The binder, a nanobody, covered a largely hydrophobic surface of an archaeal DUF3303 domain-containing protein. There, aromatic and aliphatic side chains from the target's strands and helices lay together, bordered by loops and polar groups. All structures and binding outcomes described here were computed, and none was measured in an experiment.

Target sequence: MSESYKFFYSFNVLVENEKRFVEYMNNYGNPIMSKYCKNWRLFKQNNILAGDSIPEYIGYFDIENVEIFLNSKPPAEMQETIEQAALVSSDVKEWLGKEIASNI

Starting nanobody, numbered sequentially rather than by an antibody scheme: EVQLVESGGGLVQAGGSLRLSCAASGFTSYIIKMTWYRQAPGKEREWVAAISWLGFIDYADSVKGRFTISRDNSKNTVYLQMNSLKPEDTAVYYCNVKILVSVDTLEDYWGQGTQVTVSS

Structure prediction before any mutation:
């Protein structure tokens, strides 16, 4: 059974800035994240089916080698892109998650 | 060994500006987050501003719009630009770095602090 880790992050976007955020991601953010991140996905949460509030956006990508990840910096192009997105976001969280079960 | 050196504190009149620096050295592991905290006499330490590995930036409400955190990756240095200073900003400012040394182990490192005094 293979084990894998992902880098996860979540955030909210101010309502008045959401259209700009989506346009920025489509034009600049998505290409940069796709260039540097393996199996990157970003979800906008839709309906809360049960439980309390959740972050509006959750993203993640694969960590191919944890030891290399721990000893490297993200590319400057990627950091610059995320810094621009951060101007309209709040409540940022980042974490590592280990995959412990999958049907794929 | 990990070392953090804060600098840039001092005495300044209300409405003035200061720029704090935190230089990190002695580590081979990735810094997940660099954070500024402050502690006024007789008060609990207060979170001020942070910048993450990916570059996410966040501020405490009390400093939003007046303080700006930034990073120089070539020098492993984080800065806090403090504008429109108020007497309430008087505190010792501490730099914190959080380093992920293994998938299960986070380590926190703290500087010794730099005094900021805002008179008016």
């Amino acid at each position: 059974m293979s084990e894998s880790y992902k880098f996860f992050y979540s955030f909210n976007v101010l309502v008045e800035n959401e259209k700009r955020f989506v346009e920025y991601m489509n034009n600049y953010g998505n290409p940069i994240m796709s260039k540097y991140c393996k199996n990157w996905r970003l979800f906008k949460q839709n309906n809360i089916l049960a439980g309390d509030s959740i972050p509006e956006y959750i993203g993640y990508f694969d960590i191919e080698n944890v030891e290399i990840f721990l000893n490297s910096k993200p590319p400057a192009e990627m950091q610059e892109t995320i810094e621009q997105a951060a101007l309209v976001s709040s409540d940022v969280k980042e974490w590592l998650g280990k995959e412990i079960a999958s049907n794929i | 060994e990990v070392q953090l050196v804060e600098s840039g504190g001092g005495l300044v009149q209300a409405g003035g500006s200061l720029r704090l620096s935190c230089a990190a050295s002695g580590f081979t592991s990735y810094i997940i987050k660099m954070t500024w905290y402050r502690q006024a006499p007789g008060k609990e330490r207060e979170w001020v501003a942070a910048i993450s590995w990916l570059g996410f930036i966040d501020y405490a409400d009390s400093v939003k719009g007046r303080f700006t955190i930034s990073r120089d990756n070539s020098k492993n240095t984080v800065y806090l630009q403090m504008n429109s200073l108020k007497p309430e900003d008087t505190a010792v400012y501490y730099c914190n770095v959080k380093i992920l040394v293994s998938v299960d182990t986070l380590e926190d490192y703290w500087g010794q602090g730099t005094q900021v005094t805002v008179s008016s």

In the binder's CDR2 loop, W53, L54 and F56 rested among target F7, Y9, F69, P74, I82 and V92. CDR1 lay along target L70 to P74, while CDR3 reached target Y5, V66, L70 and L96. Each trial made a few swaps in the best binder so far, called the parent, and was judged against it computationally.

## Trial 1: W53V, F56V, V103R

Binder W53 had nestled against target F7, F69 and P74, F56 against target Y9, I82, V92 and E94, and V103 against target Y5 and V66. The calculation disfavored the swaps and gave no reliable pose. Two small valines probably left hydrophobic surface uncovered, while arginine brought a charge to a mostly nonpolar spot.

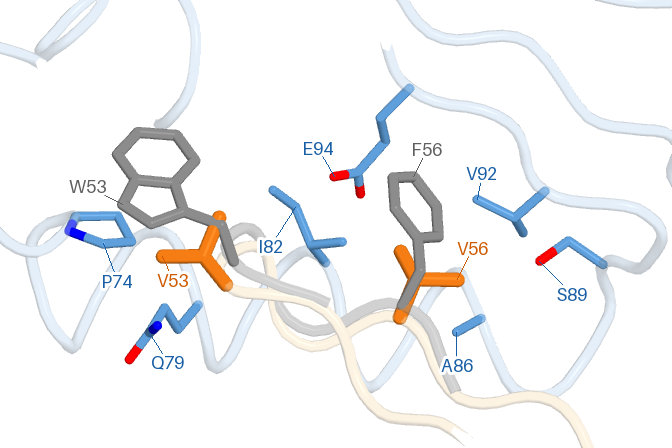
W53V and F56V are overlaid on the parent's pose, with old side chains gray, new ones orange and target residues, including P74, I82 and V92, blue. Throughout, dashed lines are the polar contacts of just the one model drawn; the description keeps to bonds found in a majority of the models.

## Trial 2: S29N, W53M, F56W

Both CDR2 aromatics changed again, along with S29 in CDR1, which had grazed target L70 and N71. This variant was disfavored, and its placement was uncertain. Methionine may have lacked the breadth of the original ring at 53, or tryptophan may have crowded position 56.

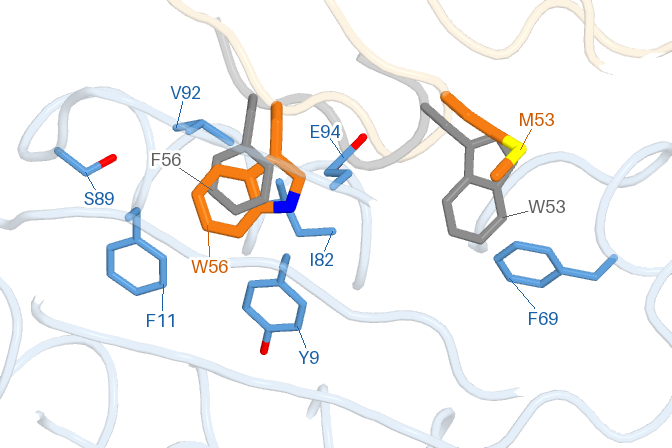
F56W and W53M appear with target Y9, F69, I82 and V92.

## Trial 3: S29L, F56A, V103L

Leucines replaced binder S29, beside target L70, and V103, on target Y5 and V66, while alanine removed the ring covering target I82 and V92. The calculation favored the parent. No dependable contacts emerged, but losing nearly the whole side chain at 56 was a plausible cost.

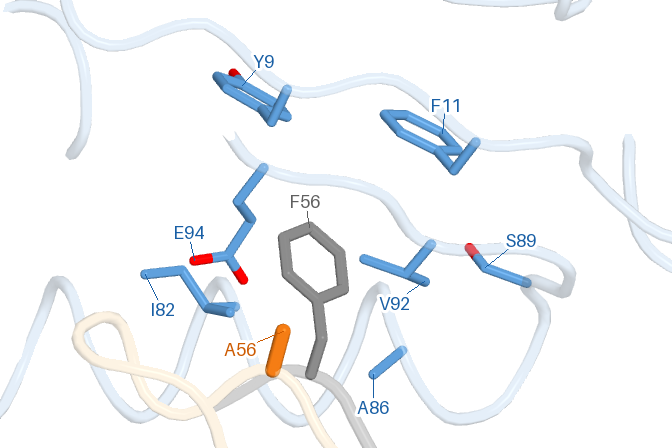
F56A is shown among target Y9, F11, I82 and V92.

## Trial 4: S52Y, G55H, V103F

Three small residues became rings. Binder S52 had hydrogen-bonded to target E94, G55 had brushed target I82 and E83, and V103 had leaned on target Y5 and V66. The combination was disfavored and could not be placed with confidence. Tyrosine perhaps broke the serine's bond, and any of the rings might have been too bulky.

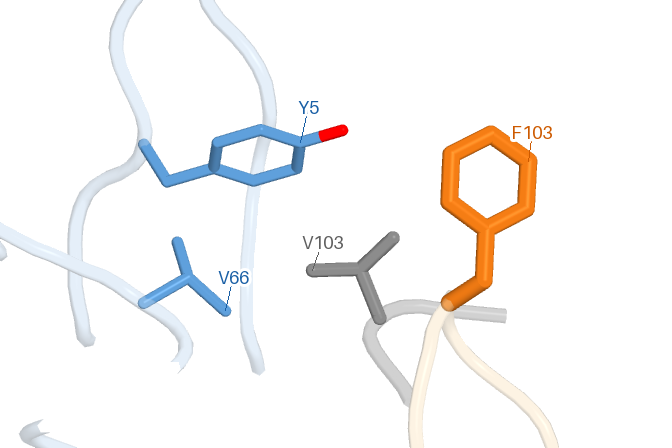
V103F, laid onto the parent's pose, is drawn with target Y5 and V66.

## Trial 5: S29Y, Y30M, S102M

Binder Y30 had lain across target L70, S72, K73 and P74, with a backbone hydrogen bond to L70. Binder S29 and S102 had only skimmed that leucine. The calculation was essentially indifferent, so the parent stayed.

M30 kept the backbone bond and packed against target F69 and L70, while Y29 and M102 remained peripheral. Elsewhere, target Q79 traded a hydrogen bond with binder W53 for one with R71. Position 30 may have tolerated methionine because its own bond needed no particular side chain.

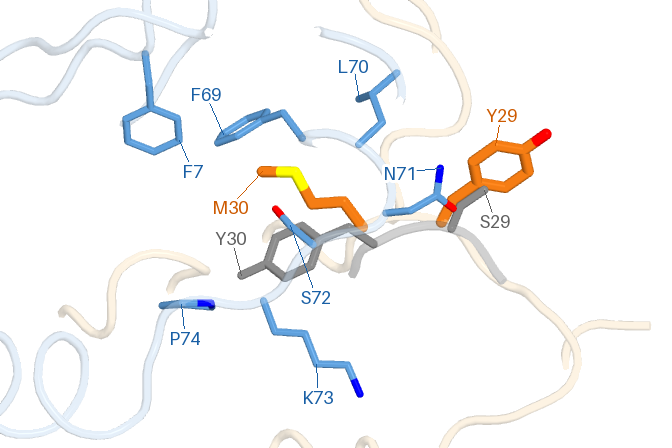
Y30M and S29Y are shown along target F69, L70, N71 and P74.

## Trial 6: S29T, G55L, I57V

All three original residues had made only glancing contact: S29 with target L70 and N71, G55 with target I82 and E83, and I57 with target A86. The swaps were disfavored, leaving no trustworthy pose. Glycine permits turns that other residues strain to adopt, so leucine may have distorted CDR2, though it was not tested alone.

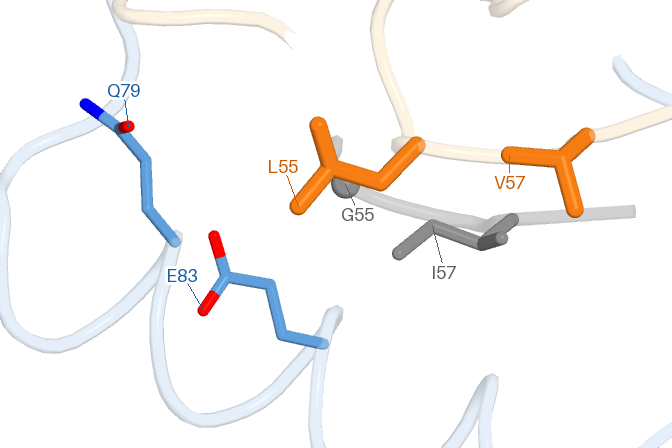
G55L and I57V appear with target Q79 and E83.

## Trial 7: I51W, F56L, L100Y

Binder I51 had scarcely reached target E83, F56 had covered target Y9, I82, V92 and E94, and L100 in CDR3 had rested on target L70 and L96. The calculation favored this set, which became the parent.

W51 now lay against target Q79. L56 retained target Y9, I82 and V92 and exchanged E94 for A86, an environment suited to leucine. Y100 kept both earlier partners and added a hydrogen bond to the backbone of target L96. Binder W53 also gained target M78 and a backbone bond to target E94, although Y30 stopped packing against target L70 and L54 lost target F7. CDR2 seemingly settled into a closer fit, but no single swap could be credited.

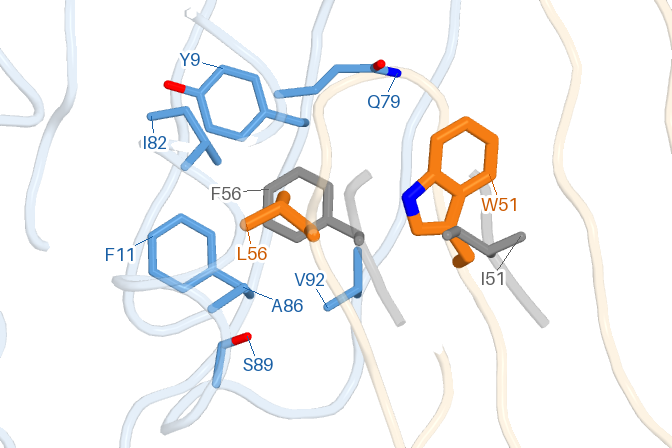
F56L and I51W are drawn with target Y9, Q79, I82, A86 and V92.

## Trial 8: Y30H, L54F

In the new parent, Y30 ran along target N71, S72 and K73, and L54 sat among target Y9, M33 and M78. The pair was strongly disfavored, with no convincing pose. Since position 30 had earlier accepted methionine, the likelier problem was a rigid ring in leucine's space, although histidine could also have contributed.

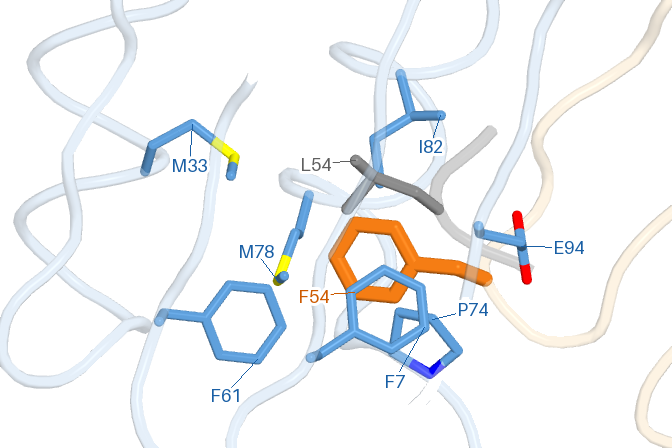
L54F is shown with target F7, M33, F61 and M78.

## Trial 9: S29H, I31L, I32Y

These swaps all fell in CDR1, where S29 lightly touched target L70 and N71 and neither isoleucine had a steady partner. The calculation disfavored them by a wide margin. The variant had no reliable placement, and the parent's contacts did not explain the loss.

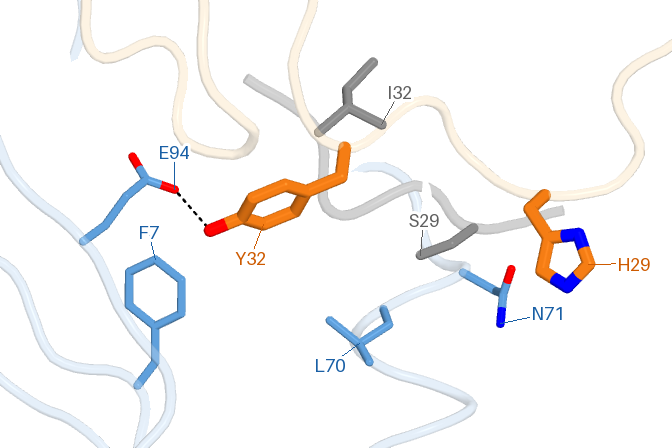
I32Y and S29H appear with target F7, L70, N71 and E94.

## Trial 10: I31E, W53E, L56W

Binder W53 had been surrounded by target F7, F61, F69, P74 and M78, and L56 by target Y9, I82, A86 and V92, whereas I31 had no lasting contact. This variant was heavily disfavored and its pose unresolved. Burying glutamate among nonpolar side chains at 53 would be expected to weaken binding, and tryptophan may again have been too large at 56.

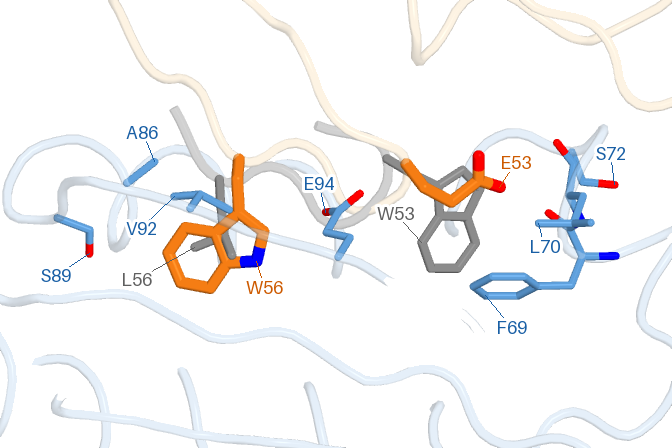
L56W and W53E are shown with target F69, A86, V92 and E94.

## Trial 11: T28N, S29Y, D104E

At the rim, binder T28 had grazed target N71, S29 target L70 and N71, and D104 target Y5. The calculation strongly favored the parent and could not place the variant. Such faint contacts offered no explanation, particularly as Y29 had been tolerated in trial 5.

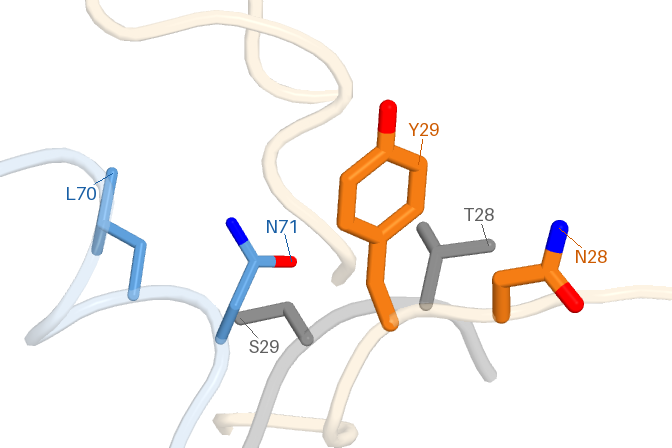
S29Y and T28N are drawn with target L70 and N71.

## Trial 12: S29H, Y59I, L106I

Binder S29 had only brushed target L70 and N71, while Y59 in CDR2 and L106 in CDR3 had no consistent partners. The swaps were favored, and all three were carried forward.

H29 packed against target L70, but neither isoleucine made steady contact. The histidine ring may have helped by covering more of that leucine. However, it had also appeared in the disfavored trial 9, and indirect effects of the other swaps remained possible.

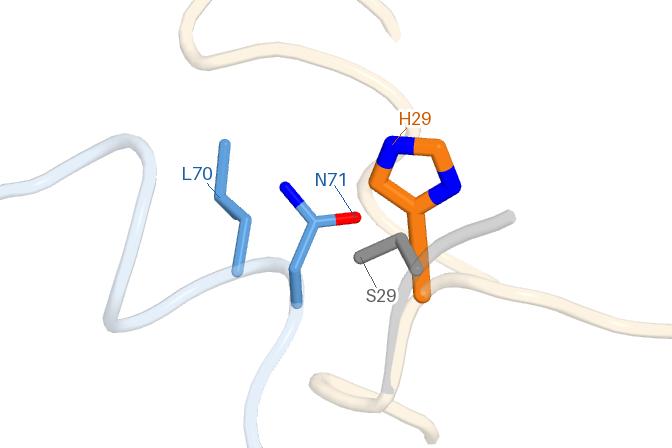
S29H is shown with target L70 and N71.

## Trial 13: Y30R, L54F, D58L

Binder Y30 had followed target N71 through P74, L54 had touched target Y9, M33 and M78, and D58 had hydrogen-bonded to the backbone of target D91 and V92. The calculation sharply disfavored the result and found no credible pose. Leucine's side chain could not replace those bonds, and phenylalanine at 54 was again a suspect.

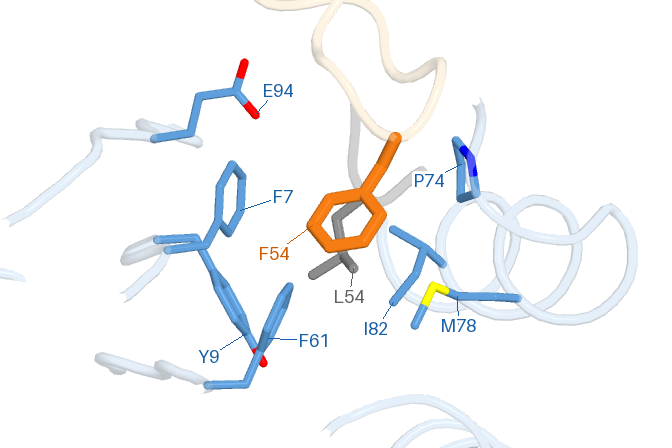
L54F appears among target F7, Y9, F61 and M78.

## Trial 14: T28Q, D58H, Y100I

Binder D58 had held the target loop from S90 to V92, Y100 had rested on target L96, and T28 had skimmed target L70 and N71. These swaps were strongly disfavored, and their contacts could not be established. Histidine probably matched the loop's backbone less well than compact aspartate, while isoleucine may have covered target L96 poorly.

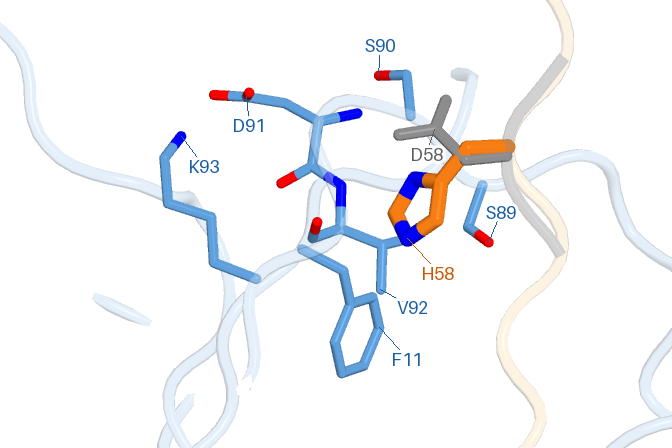
D58H is overlaid on the parent's pose with target S90, D91 and V92.

## Trial 15: I31M, I32Y

By now binder I31 lay against target F69 and L70, while I32 still lacked a steady contact. Favored by the calculation, this pair became part of the parent.

M31 kept both partners and extended to target F7, W95 and L96, whereas Y32 made no stable contact. In CDR2, L54 gained target I82, I59 gained target V88, and I57 formed a backbone-to-backbone bond with target S89. In exchange, Y30 lost target P74, L54 lost target M33 and L56 lost target Y9.

Long, unbranched methionine plausibly reached surface that isoleucine and leucine could not. That fitted trial 9, where Y32 had accompanied L31, although the backgrounds differed and M31 was never isolated.

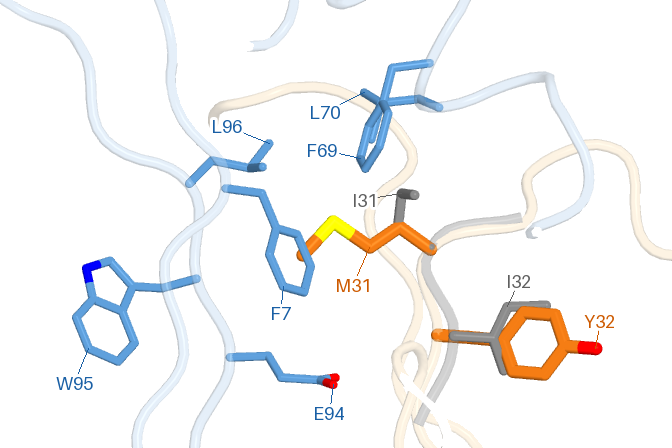
I31M and I32Y are drawn with target F7, F69, L70, W95 and L96.

## Trial 16: W53Y, G55N, V103F

Binder W53 had filled the hollow lined by target F7, F61, F69, P74 and M78. G55 had lightly touched target Q79, I82 and E83, and V103 had met target Y5 and V66. The calculation heavily disfavored the variant, leaving its pose in doubt. Tyrosine may have underfilled the hollow, while the other swaps added possibly awkward bulk.

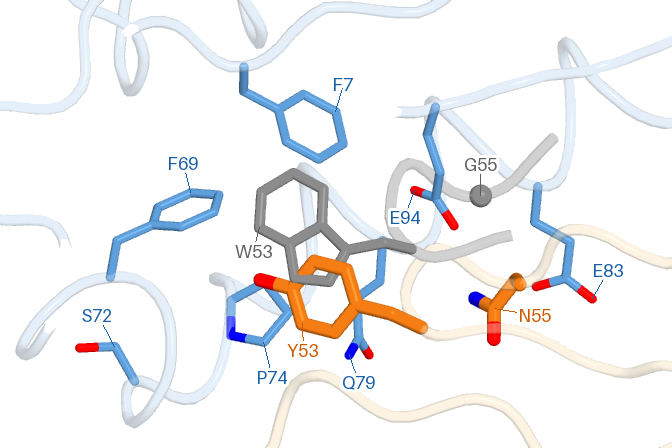
W53Y and G55N appear with target F7, F69, P74 and Q79.

## Trial 17: D58L, Y100H

Binder D58 had bonded to the backbone of target D91 and V92, and Y100 had covered target L70 and L96. The parent was favored by far, and no secure pose emerged. The swaps probably mismatched both sites, putting a nonpolar group against polar backbone and a smaller, more polar ring against leucines.

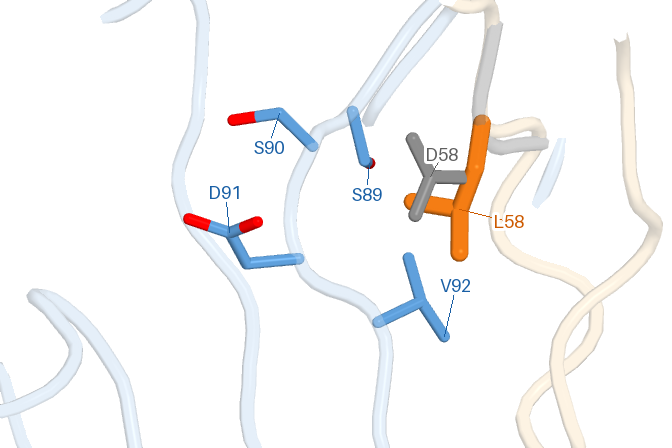
D58L, superimposed on the parent's pose, is shown with target S89 through V92.

## Trial 18: K33Y, G55V, I59D

Binder K33 had hydrogen-bonded to the backbone of target V92, G55 had grazed the target helix around I82, and I59 had leaned on target V88. The calculation strongly disfavored this set and gave no firm placement. Losing lysine's bond, crowding the turn and setting a charge beside valine were all plausible causes.

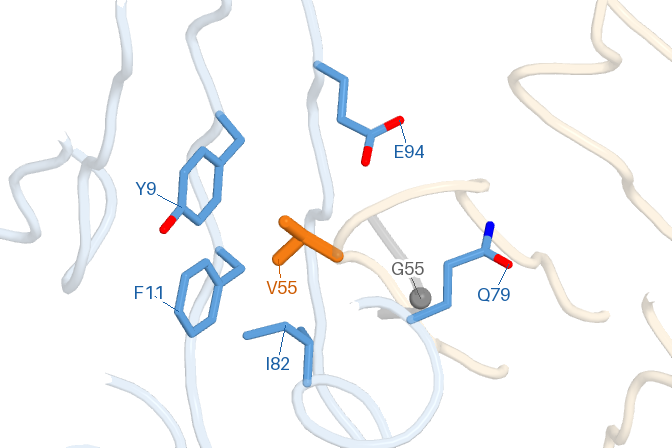
G55V is laid onto the parent's pose with target Y9, Q79 and I82.

## The resulting design

The design from trial 15 was the best overall, and the calculation favored it far above the start. It carried S29H, I31M, I32Y, I51W, F56L, Y59I, L100Y and L106I, and its interface was predicted with confidence.

Final sequence: EVQLVESGGGLVQAGGSLRLSCAASGFTHYMYKMTWYRQAPGKEREWVAAWSWLGLIDIADSVKGRFTISRDNSKNTVYLQMNSLKPEDTAVYYCNVKIYVSVDTIEDYWGQGTQVTVSS

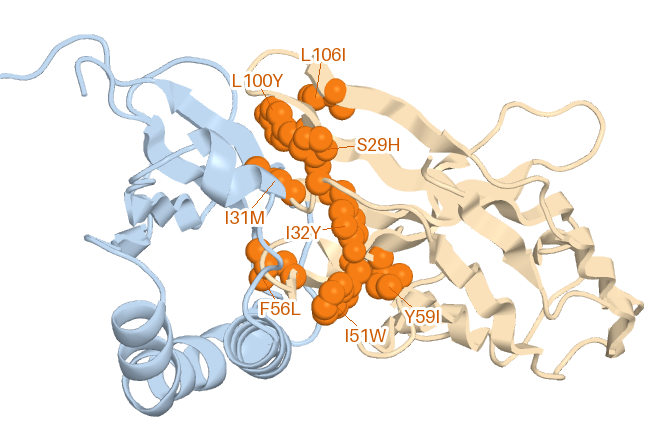
The whole final complex shows the target in pale blue, the binder in pale orange and side chains changed from the start as orange spheres.

The predictions favored a hydrophobic center built on CDR2: tryptophan at 53 against target F7, F61, F69, P74 and M78, with leucines at 54 and 56 around target I82. Beside it, they favored flexible methionine at 31 reaching toward target W95, and tyrosine at 100 over target L70 and L96. At the edges, the binder's H29 and W51 rings covered target L70 and Q79 respectively, while aliphatic I59 met target V88 and V103 met target Y5 and V66.

The favored design also satisfied the target's polar groups, especially its backbone. Binder D58 bonded to target D91 and V92, K33 to target V92, and S52 to target E94, while the backbones of binder Y30 and I57 paired with target L70 and S89.

Because swaps always came in groups, the warnings remained inferences. The predictions disfavored every set that replaced binder W53, G55, D58 or V103, put phenylalanine at 54, or put alanine, valine or tryptophan at 56. Overall, they favored nonpolar side chains sized to each site, no new charges on hydrophobic surface, and intact hydrogen bonds to the target's backbone.